# Reading a nanobody's interface with TusB

A tyrosine on one strand of the protein TusB offers a binder a broad aromatic surface, with aliphatic and charged side chains nearby. Here we mutate a nanobody aimed at this patch, comparing each step with the baseline, the best design so far. All structures and binding effects are computed predictions, not measurements.

The target: MLHTLHRSPWLTDFAALLRLLSEGDELLLLQDGVTAAVDGNRYLESLRNAPIKVYALNEDLIARGLTGQISNDIILIDYTDFVRLTVKHPSQMAW

The starting nanobody: QVQLQESGGGLVQAGGSLRLSCAASGTILDSDLLGWYRQAPGKERELVAGISYLGSAKYADSVKGRFTISRDNAKNTVYLQMNSLKPEDTAVYYCAVIRNTIDYSVSNVNYWGQGTQVTVSS

Structure prediction before any mutation:
């Protein structure tokens, strides 16, 4: 399953997101959700213990002035990779 | 620390093909971009092709339609299939790792290989 985070992690039930993550799931950060990708934040540290990959749309980071601050744990993607990721997962859950 | 070892270079006649390989060892991240760059004598090093973890590829205009980049994430290996080679493709080809950006500018490269010579005779 692909989980998408559209809002800042402090405006969503992030604990519920973490509980629903299963092996083989992936997380995509979009819009304000890309703030979870900032290096050193507590939300990213919680994701490191989960068996999932985390992606962020680079366009949304640019729009928010965050491109120089992103953790090495986050896979930066363009729109072509965004499409590839959505095709990879037949079911998706928005947060 | 990352080590990069290129192979597959050599001498080929114009119109021919070569396949370059680059094995990466050490700490490679899923977030790393992999790329091929080249430097001809007296010229600056330039991007030839780059590829993301998910397979999004970028090519220099001069090689589009002739070269194909691919990566094997399980083996941490990146390939460059070079078809329809021209004398102007003659250069040292370098494998590279780019970290924390999707911008392939030379100044953003974190690790370089030693390079492999490709020579295309007319």
């Amino acid at each position: 399953m692909l989980h998408t985070l559209h809002r800042s992690p402090w405006l969503t039930d992030f604990a519920a997101l973490l509980r629903l993550l299963s092996e083989g799931d992936e997380l995509l950060l979009l819009q304000d959700g890309v703030t979870a990708a900032v290096d050193g934040n507590r939300y990213l540290e919680s994701l490191r213990n989960a068996p999932i990959k985390v992606y962020a749309l680079n366009e949304d980071l640019i729009a928010r002035g965050l491109t120089g601050q992103i953790s090495n744990d986050i896979i930066l993607i363009d729109y072509t990779d965004f499409v590839r990721l959505t095709v990879k997962h037949p079911s998706q859950m928005a947060w | 620390q990352v080590q990069l070892q290129e192979s597959g270079g050599g001498l080929v006649q114009a119109g021919g093909s070569l396949r370059l390989s680059c094995a990466a060892s050490g700490t490679i991240l899923d977030s790393d971009l992999l790329g091929w760059y080249r430097q001809a004598p007296g010229k600056e090093r330039e991007l030839v092709a780059g590829i993301s973890y998910l397979g999004s590829a970028k090519y220099a205009d001069s090689v589009k339609g002739r070269f194909t980049i691919s990566r094997d994430n399980a083996k941490n290996t990146v390939y460059l299939q070079m078809n329809s080679l021209k004398p102007e493709d003659t250069a040292v080809y370098y494998c590279a790792v780019i970290r924390n950006t999707i911008d392939y500018s030379v100044s953003n490269v974190n690790y370089w290989g030693q390079g492999t010579q490709v020579t295309v005779s007319s």

Numbering is sequential along each chain, with no antibody scheme. Initially, the nanobody's CDR1 loop meets TusB's Lys53, Asn72 and Ile75, CDR2 reaches from the target's Tyr55 to the helix bearing Asp81, and CDR3 lies against its Leu76 and Asp78. Mutations always refer to the nanobody.

## 1. Ser105Arg

Does Ser105Arg leave predicted binding intact? Yes, essentially untouched. Neither serine nor arginine makes a lasting target contact from this CDR3 position, so the new charge apparently finds no partner. The baseline stays.

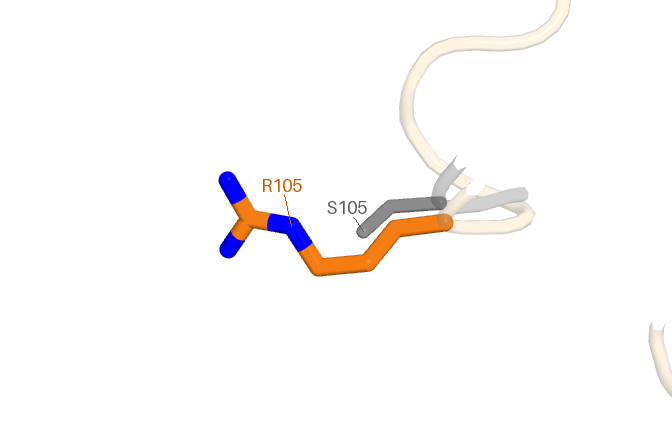
Ser105Arg has no target residue near enough to draw; close-ups show old side chains gray, new ones orange and target residues blue. Dashes in these pictures mark polar contacts in a single prediction; the text follows the consensus of the predictions, so the two can differ.

## 2. Leu54Asn

How would you classify the predicted effect of Leu54Asn? Strongly detrimental. In CDR2, leucine rests against TusB's Tyr55 and Asp81; with asparagine, no reliable binding pose emerges. A polar amide is probably a poor substitute for hydrocarbon beside that ring. Leucine stays.

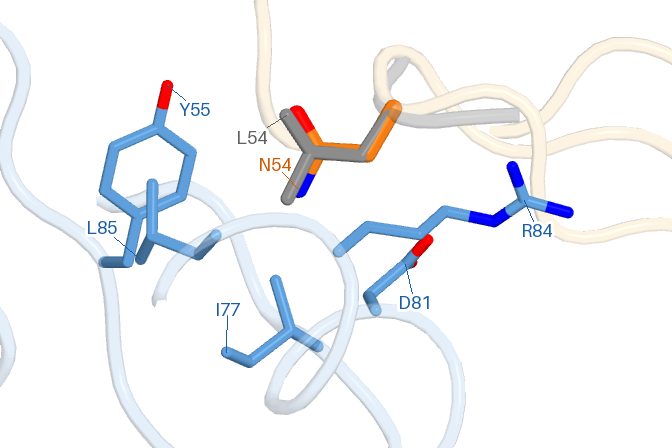
Leu54Asn, overlaid on the earlier pose, with target Tyr55, Ile77, Asp81, Arg84 and Leu85.

## 3. Ile102Tyr and Asp103Glu

If we introduce Ile102Tyr and Asp103Glu together in CDR3, does predicted binding go down? No, it goes up. Tyrosine keeps isoleucine's contacts with TusB's Asn58, Leu76 and Asp78, reaches Ile77 and hydrogen-bonds to Asp78, although the nanobody's Ser31 leaves target Ile75. Neither acid at 103 engages the target steadily. Tyrosine is the likelier contributor, but the pair cannot be separated. Both enter the baseline.

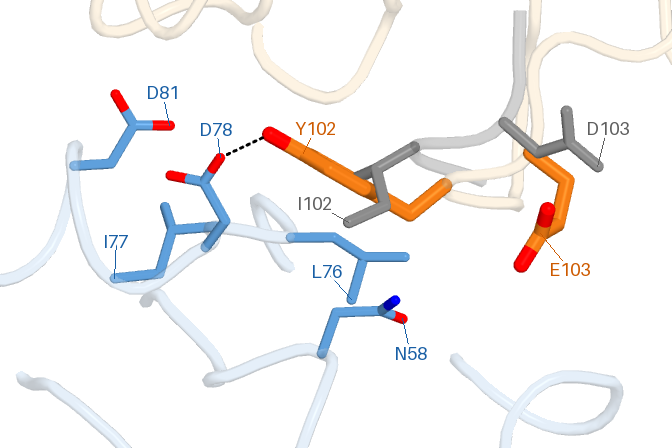
Ile102Tyr and Asp103Glu, with target Asn58, Leu76, Ile77, Asp78 and Asp81.

## 4. Ser31Ile

With Ser31Ile, would the nanobody be expected to hold on more firmly? No, less firmly. This CDR1 serine hydrogen-bonds to the backbone of TusB's Asn72, whereas isoleucine lies against Asn72, Ile74 and Ile75. The nanobody's Tyr102 gains a hydrogen bond to target Asp81, but its Leu29 loses Asn72, suggesting that the bulk displaces CDR1. We keep serine.

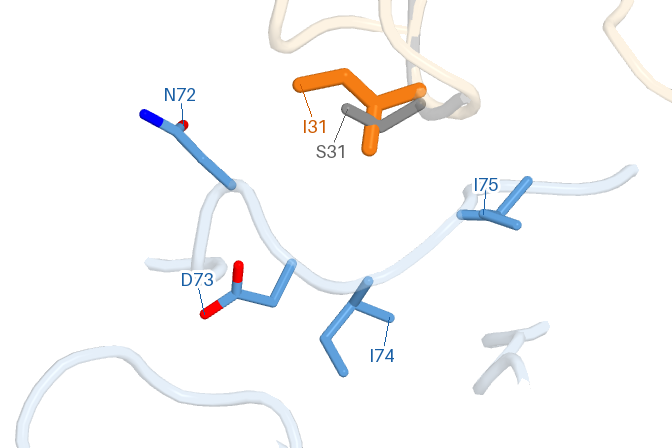
Ser31Ile, with target Asn72, Asp73, Ile74 and Ile75.

## 5. Tyr102Leu

Does Tyr102Leu compromise predicted binding? No, it is an improvement. Leucine gives up the hydrogen bond to TusB's Asp78 but still touches Asn58, Leu76, Ile77 and Asp78, and the nanobody's Asn100 gains a hydrogen bond to the backbone of target Ile70. Fit seems to matter more here than a hydroxyl. Leu102 joins the baseline.

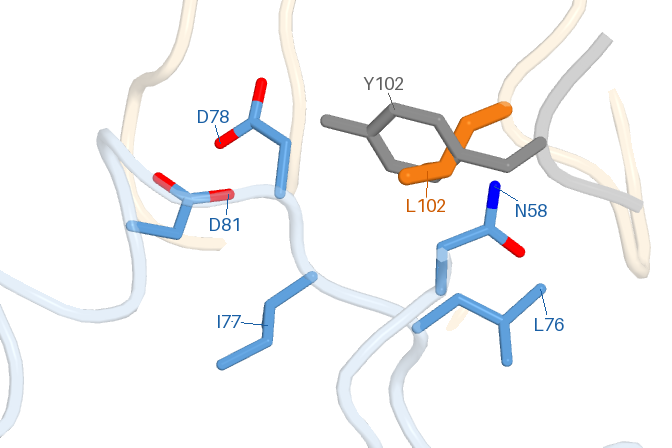
Tyr102Leu, with target Asn58, Leu76, Ile77, Asp78 and Asp81.

## 6. Leu29Gly and Leu102Ile

Do Leu29Gly and Leu102Ile leave modelled binding intact? No, they impair it severely. Glycine drops CDR1's leucine contact with TusB's Asn72, while isoleucine keeps the same partners at 102. The nanobody's Tyr53 also loses target Ile75, and its Asn100 loses the Ile70 bond. A looser CDR1, the changed branching or both could be responsible. Neither mutation is kept.

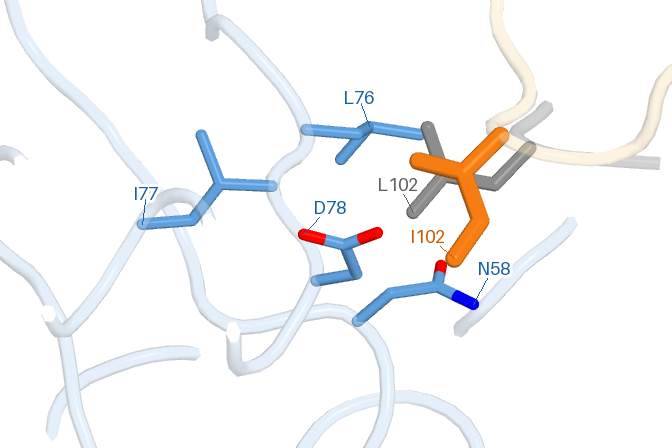
Leu102Ile, with target Asn58, Leu76, Ile77 and Asp78.

## 7. Ser31Trp and Leu102Val

Are Ser31Trp and Leu102Val together predicted to be enhancing, neutral or detrimental? Strongly detrimental. Tryptophan touches TusB's Ile75 but lacks serine's bond to Asn72, and valine falls short of Asp78. The nanobody's Ser56 gains a hydrogen bond to target Asp81, yet its Leu29 loses Asn72 and its Asp30 and Tyr53 lose Ile75. This step cannot apportion the damage, and the baseline stands.

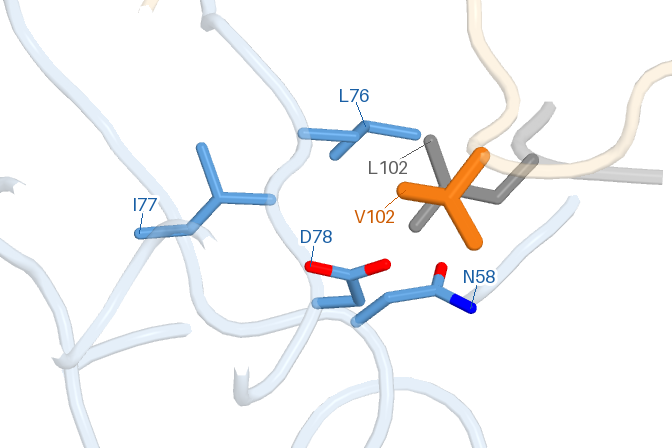
Leu102Val, from the double mutant, with target Asn58, Leu76, Ile77 and Asp78.

## 8. Leu102Val

So if we introduce Leu102Val alone, does predicted binding go down? Yes, sharply, even without the tryptophan. Valine retains TusB's Asn58, Leu76 and Ile77 but misses Asp78, and the bond from the nanobody's Asn100 to target Ile70 disappears. Shorter, and branched closer to the backbone, valine probably cannot fill leucine's space. Leucine remains.

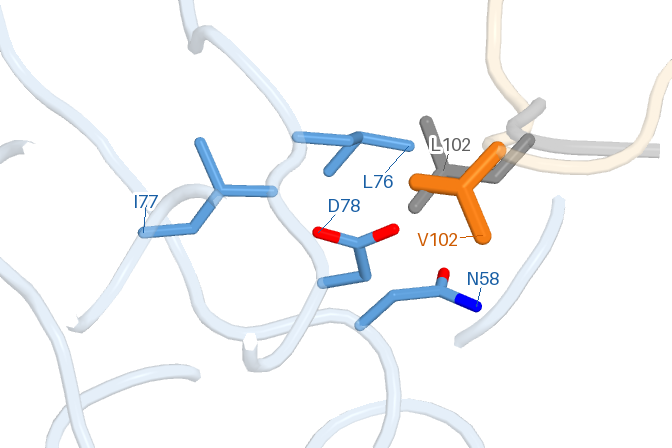
Leu102Val alone, with target Asn58, Leu76, Ile77 and Asp78.

## 9. Leu54Asn

On the present baseline, would Leu54Asn give a firmer predicted hold? No, a far weaker one. Leucine now contacts TusB's Tyr55, Asp81 and Leu85, and its backbone hydrogen-bonds to Arg84. Asparagine again yields no dependable pose and is discarded, reinforcing the inference that this spot needs a nonpolar side chain.

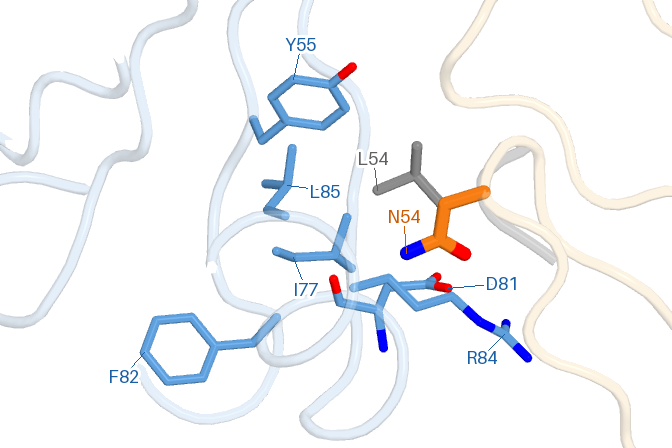
Leu54Asn, overlaid on the earlier pose, with target Tyr55, Ile77, Asp81, Phe82, Arg84 and Leu85.

## 10. Tyr53Met

Does Tyr53Met compromise computed binding? Yes, it does. The CDR2 tyrosine lies against TusB's Lys53 and Ile75; methionine keeps Ile75 but trades Lys53 for Tyr55. A flat ring may cover the lysine's hydrocarbon stem better than a flexible chain can. Tyrosine stays.

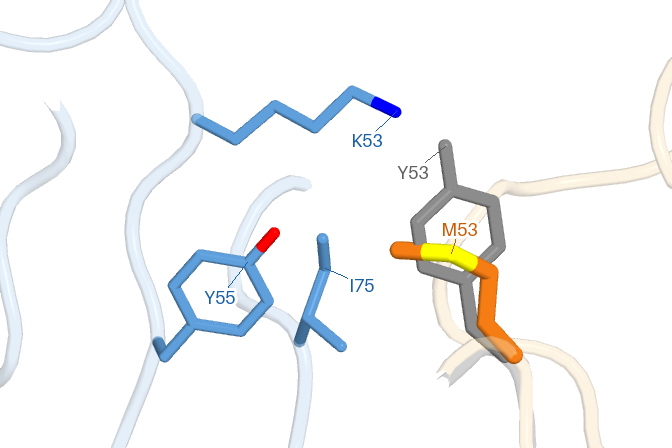
Tyr53Met, with target Lys53, Tyr55 and Ile75.

## 11. Ser52Thr

Is binding predicted to survive Ser52Thr? Yes, virtually unchanged. Both residues offer a hydroxyl from CDR2 that hydrogen-bonds to TusB's Asp81. The nanobody's Asn100 loses its bond to target Ile70, so that bond alone seems not to be decisive. Without a clear gain, serine remains.

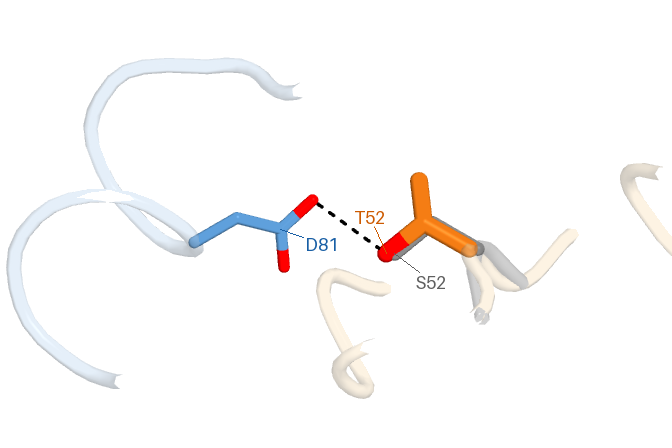
Ser52Thr, with target Asp81.

## 12. Leu54Phe

How should we classify the modelled effect of Leu54Phe? Strongly detrimental. Phenylalanine keeps leucine's contacts and adds TusB's Ile77, but its neighbours rearrange. The nanobody's Ser52 loses its bond to target Asp81, while its Ser56 abandons Asp78 and Thr80 and forms new hydrogen bonds to Asp81 and Arg84. The ring seems too large to let CDR2 sit as before, so leucine stays.

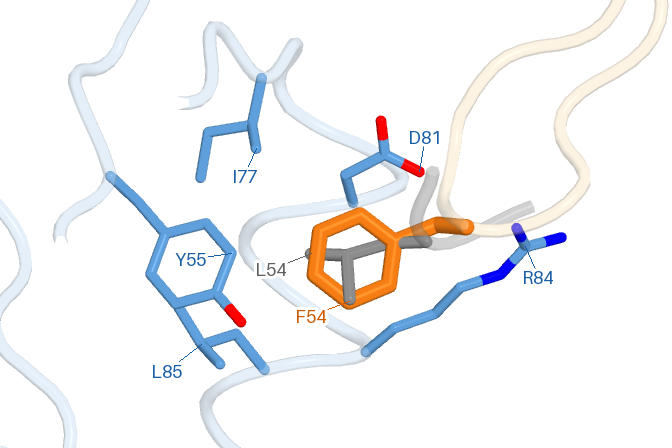
Leu54Phe, with target Tyr55, Ile77, Asp81, Arg84 and Leu85.

## 13. Ser31Thr

If we introduce Ser31Thr, does predicted binding fall? Yes, it drops. Threonine still touches TusB's Ile75 but, despite its hydroxyl, misses serine's bond to the Asn72 backbone. The nanobody's Leu29, Tyr53 and Asn100 lose their contacts with target Asn72, Ile75 and Ile70, respectively. Even one extra methyl appears to crowd this position. The baseline is unchanged.

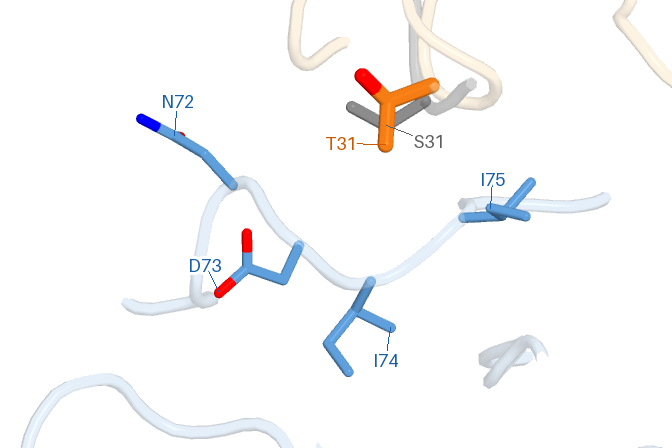
Ser31Thr, with target Asn72, Asp73, Ile74 and Ile75.

## 14. Asp30Pro

Would Asp30Pro be expected to tighten the grip? No, it loosens it. The CDR1 aspartate forms a salt bridge with TusB's Lys53 and touches Ile75. Proline touches both but has no charge, and the nanobody's Leu29 and Asn100 lose target Asn72 and Ile70. The missing ion pair and a stiffer backbone may both contribute. We keep aspartate.

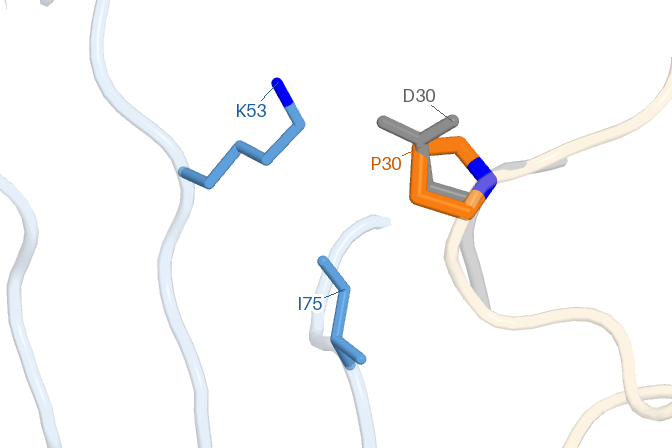
Asp30Pro, with target Lys53 and Ile75.

## 15. Tyr53Glu

Does Tyr53Glu compromise predicted binding? Yes, severely. Glutamate replaces tyrosine's packing against TusB's Lys53 and Ile75 with a salt bridge to Lys53. Meanwhile the nanobody's Asp30 loses its own bridge to that lysine, and its Ser56 leaves target Thr80. The acids seem to compete for one partner, so the ring is sacrificed for no additional ion pair. Tyrosine remains.

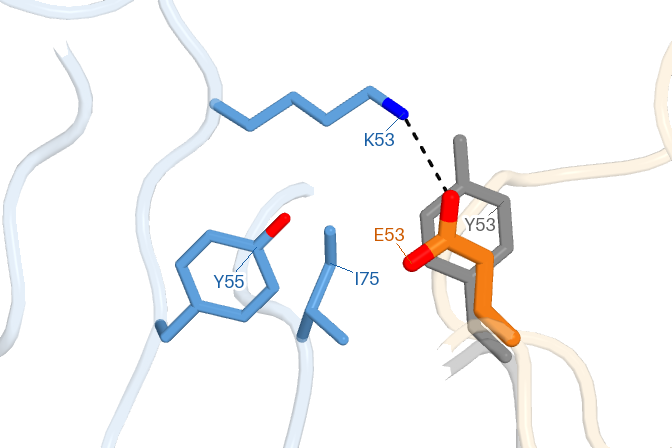
Tyr53Glu, with target Lys53, Tyr55 and Ile75.

## 16. Ser31Gly

Does Ser31Gly leave predicted binding intact? Yes, and it improves it. Glycine gives up serine's hydrogen bond to TusB's Asn72 and only grazes Ile75, so the contacts do not explain the gain. Since every larger residue tried alone here fares worse, extra room or backbone freedom may help CDR1 settle. Gly31 enters the baseline.

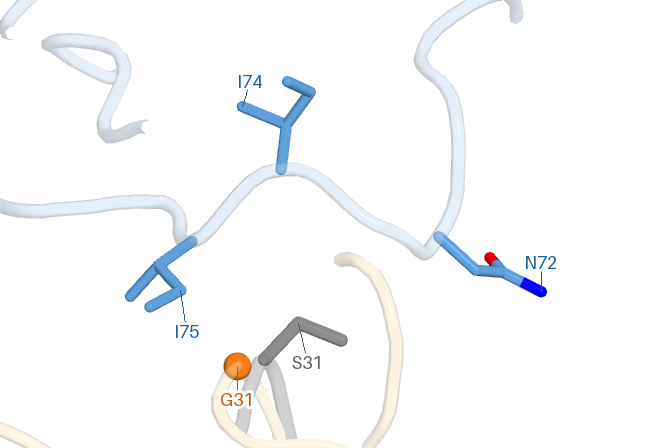
Ser31Gly, with target Asn72, Ile74 and Ile75.

## What TusB asks of a binder

The best design carries Ser31Gly, Ile102Leu and Asp103Glu. It is predicted to bind far better than the start, with a confidently modelled interface.

Its sequence: QVQLQESGGGLVQAGGSLRLSCAASGTILDGDLLGWYRQAPGKERELVAGISYLGSAKYADSVKGRFTISRDNAKNTVYLQMNSLKPEDTAVYYCAVIRNTLEYSVSNVNYWGQGTQVTVSS

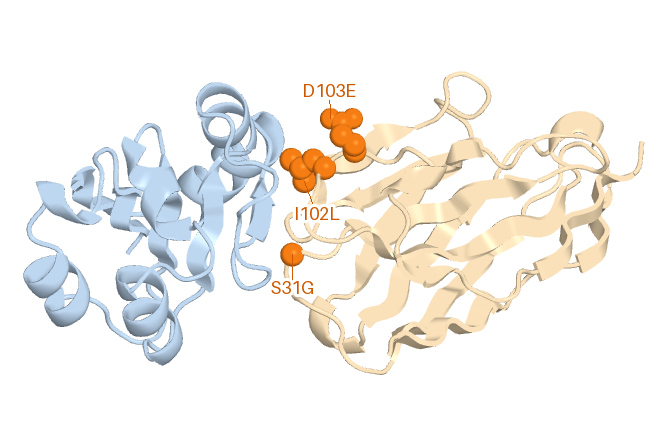
The final complex, with TusB pale blue, the nanobody pale orange and side chains that differ from the start as orange spheres.

The predictions favor two well-fitted leucines on the nanobody: Leu54 against TusB's Tyr55, Asp81 and Leu85, and Leu102 against its Asn58, Leu76, Ile77 and Asp78. Around the target's Lys53, they favor one acid, the nanobody's Asp30, and an aromatic ring, its Tyr53, both also touching target Ile75.

Small nanobody residues line the target's helix: serine or threonine at 52 bonds to Asp81, Gly55 to Arg84, and Ser56 to Asp78 and Asp81. In CDR1, glycine is preferred at 31, and Leu29 is prudently kept against target Asn72, though it is never tested alone. Nanobody positions 103 and 105 make no steady contact.

The predictions argue against added bulk at the nanobody's position 31, proline at 30, methionine or a competing acid at 53, asparagine or phenylalanine at 54, and valine at 102. On this surface, they favor side chains that fit without disturbing their neighbours over those that merely add contacts.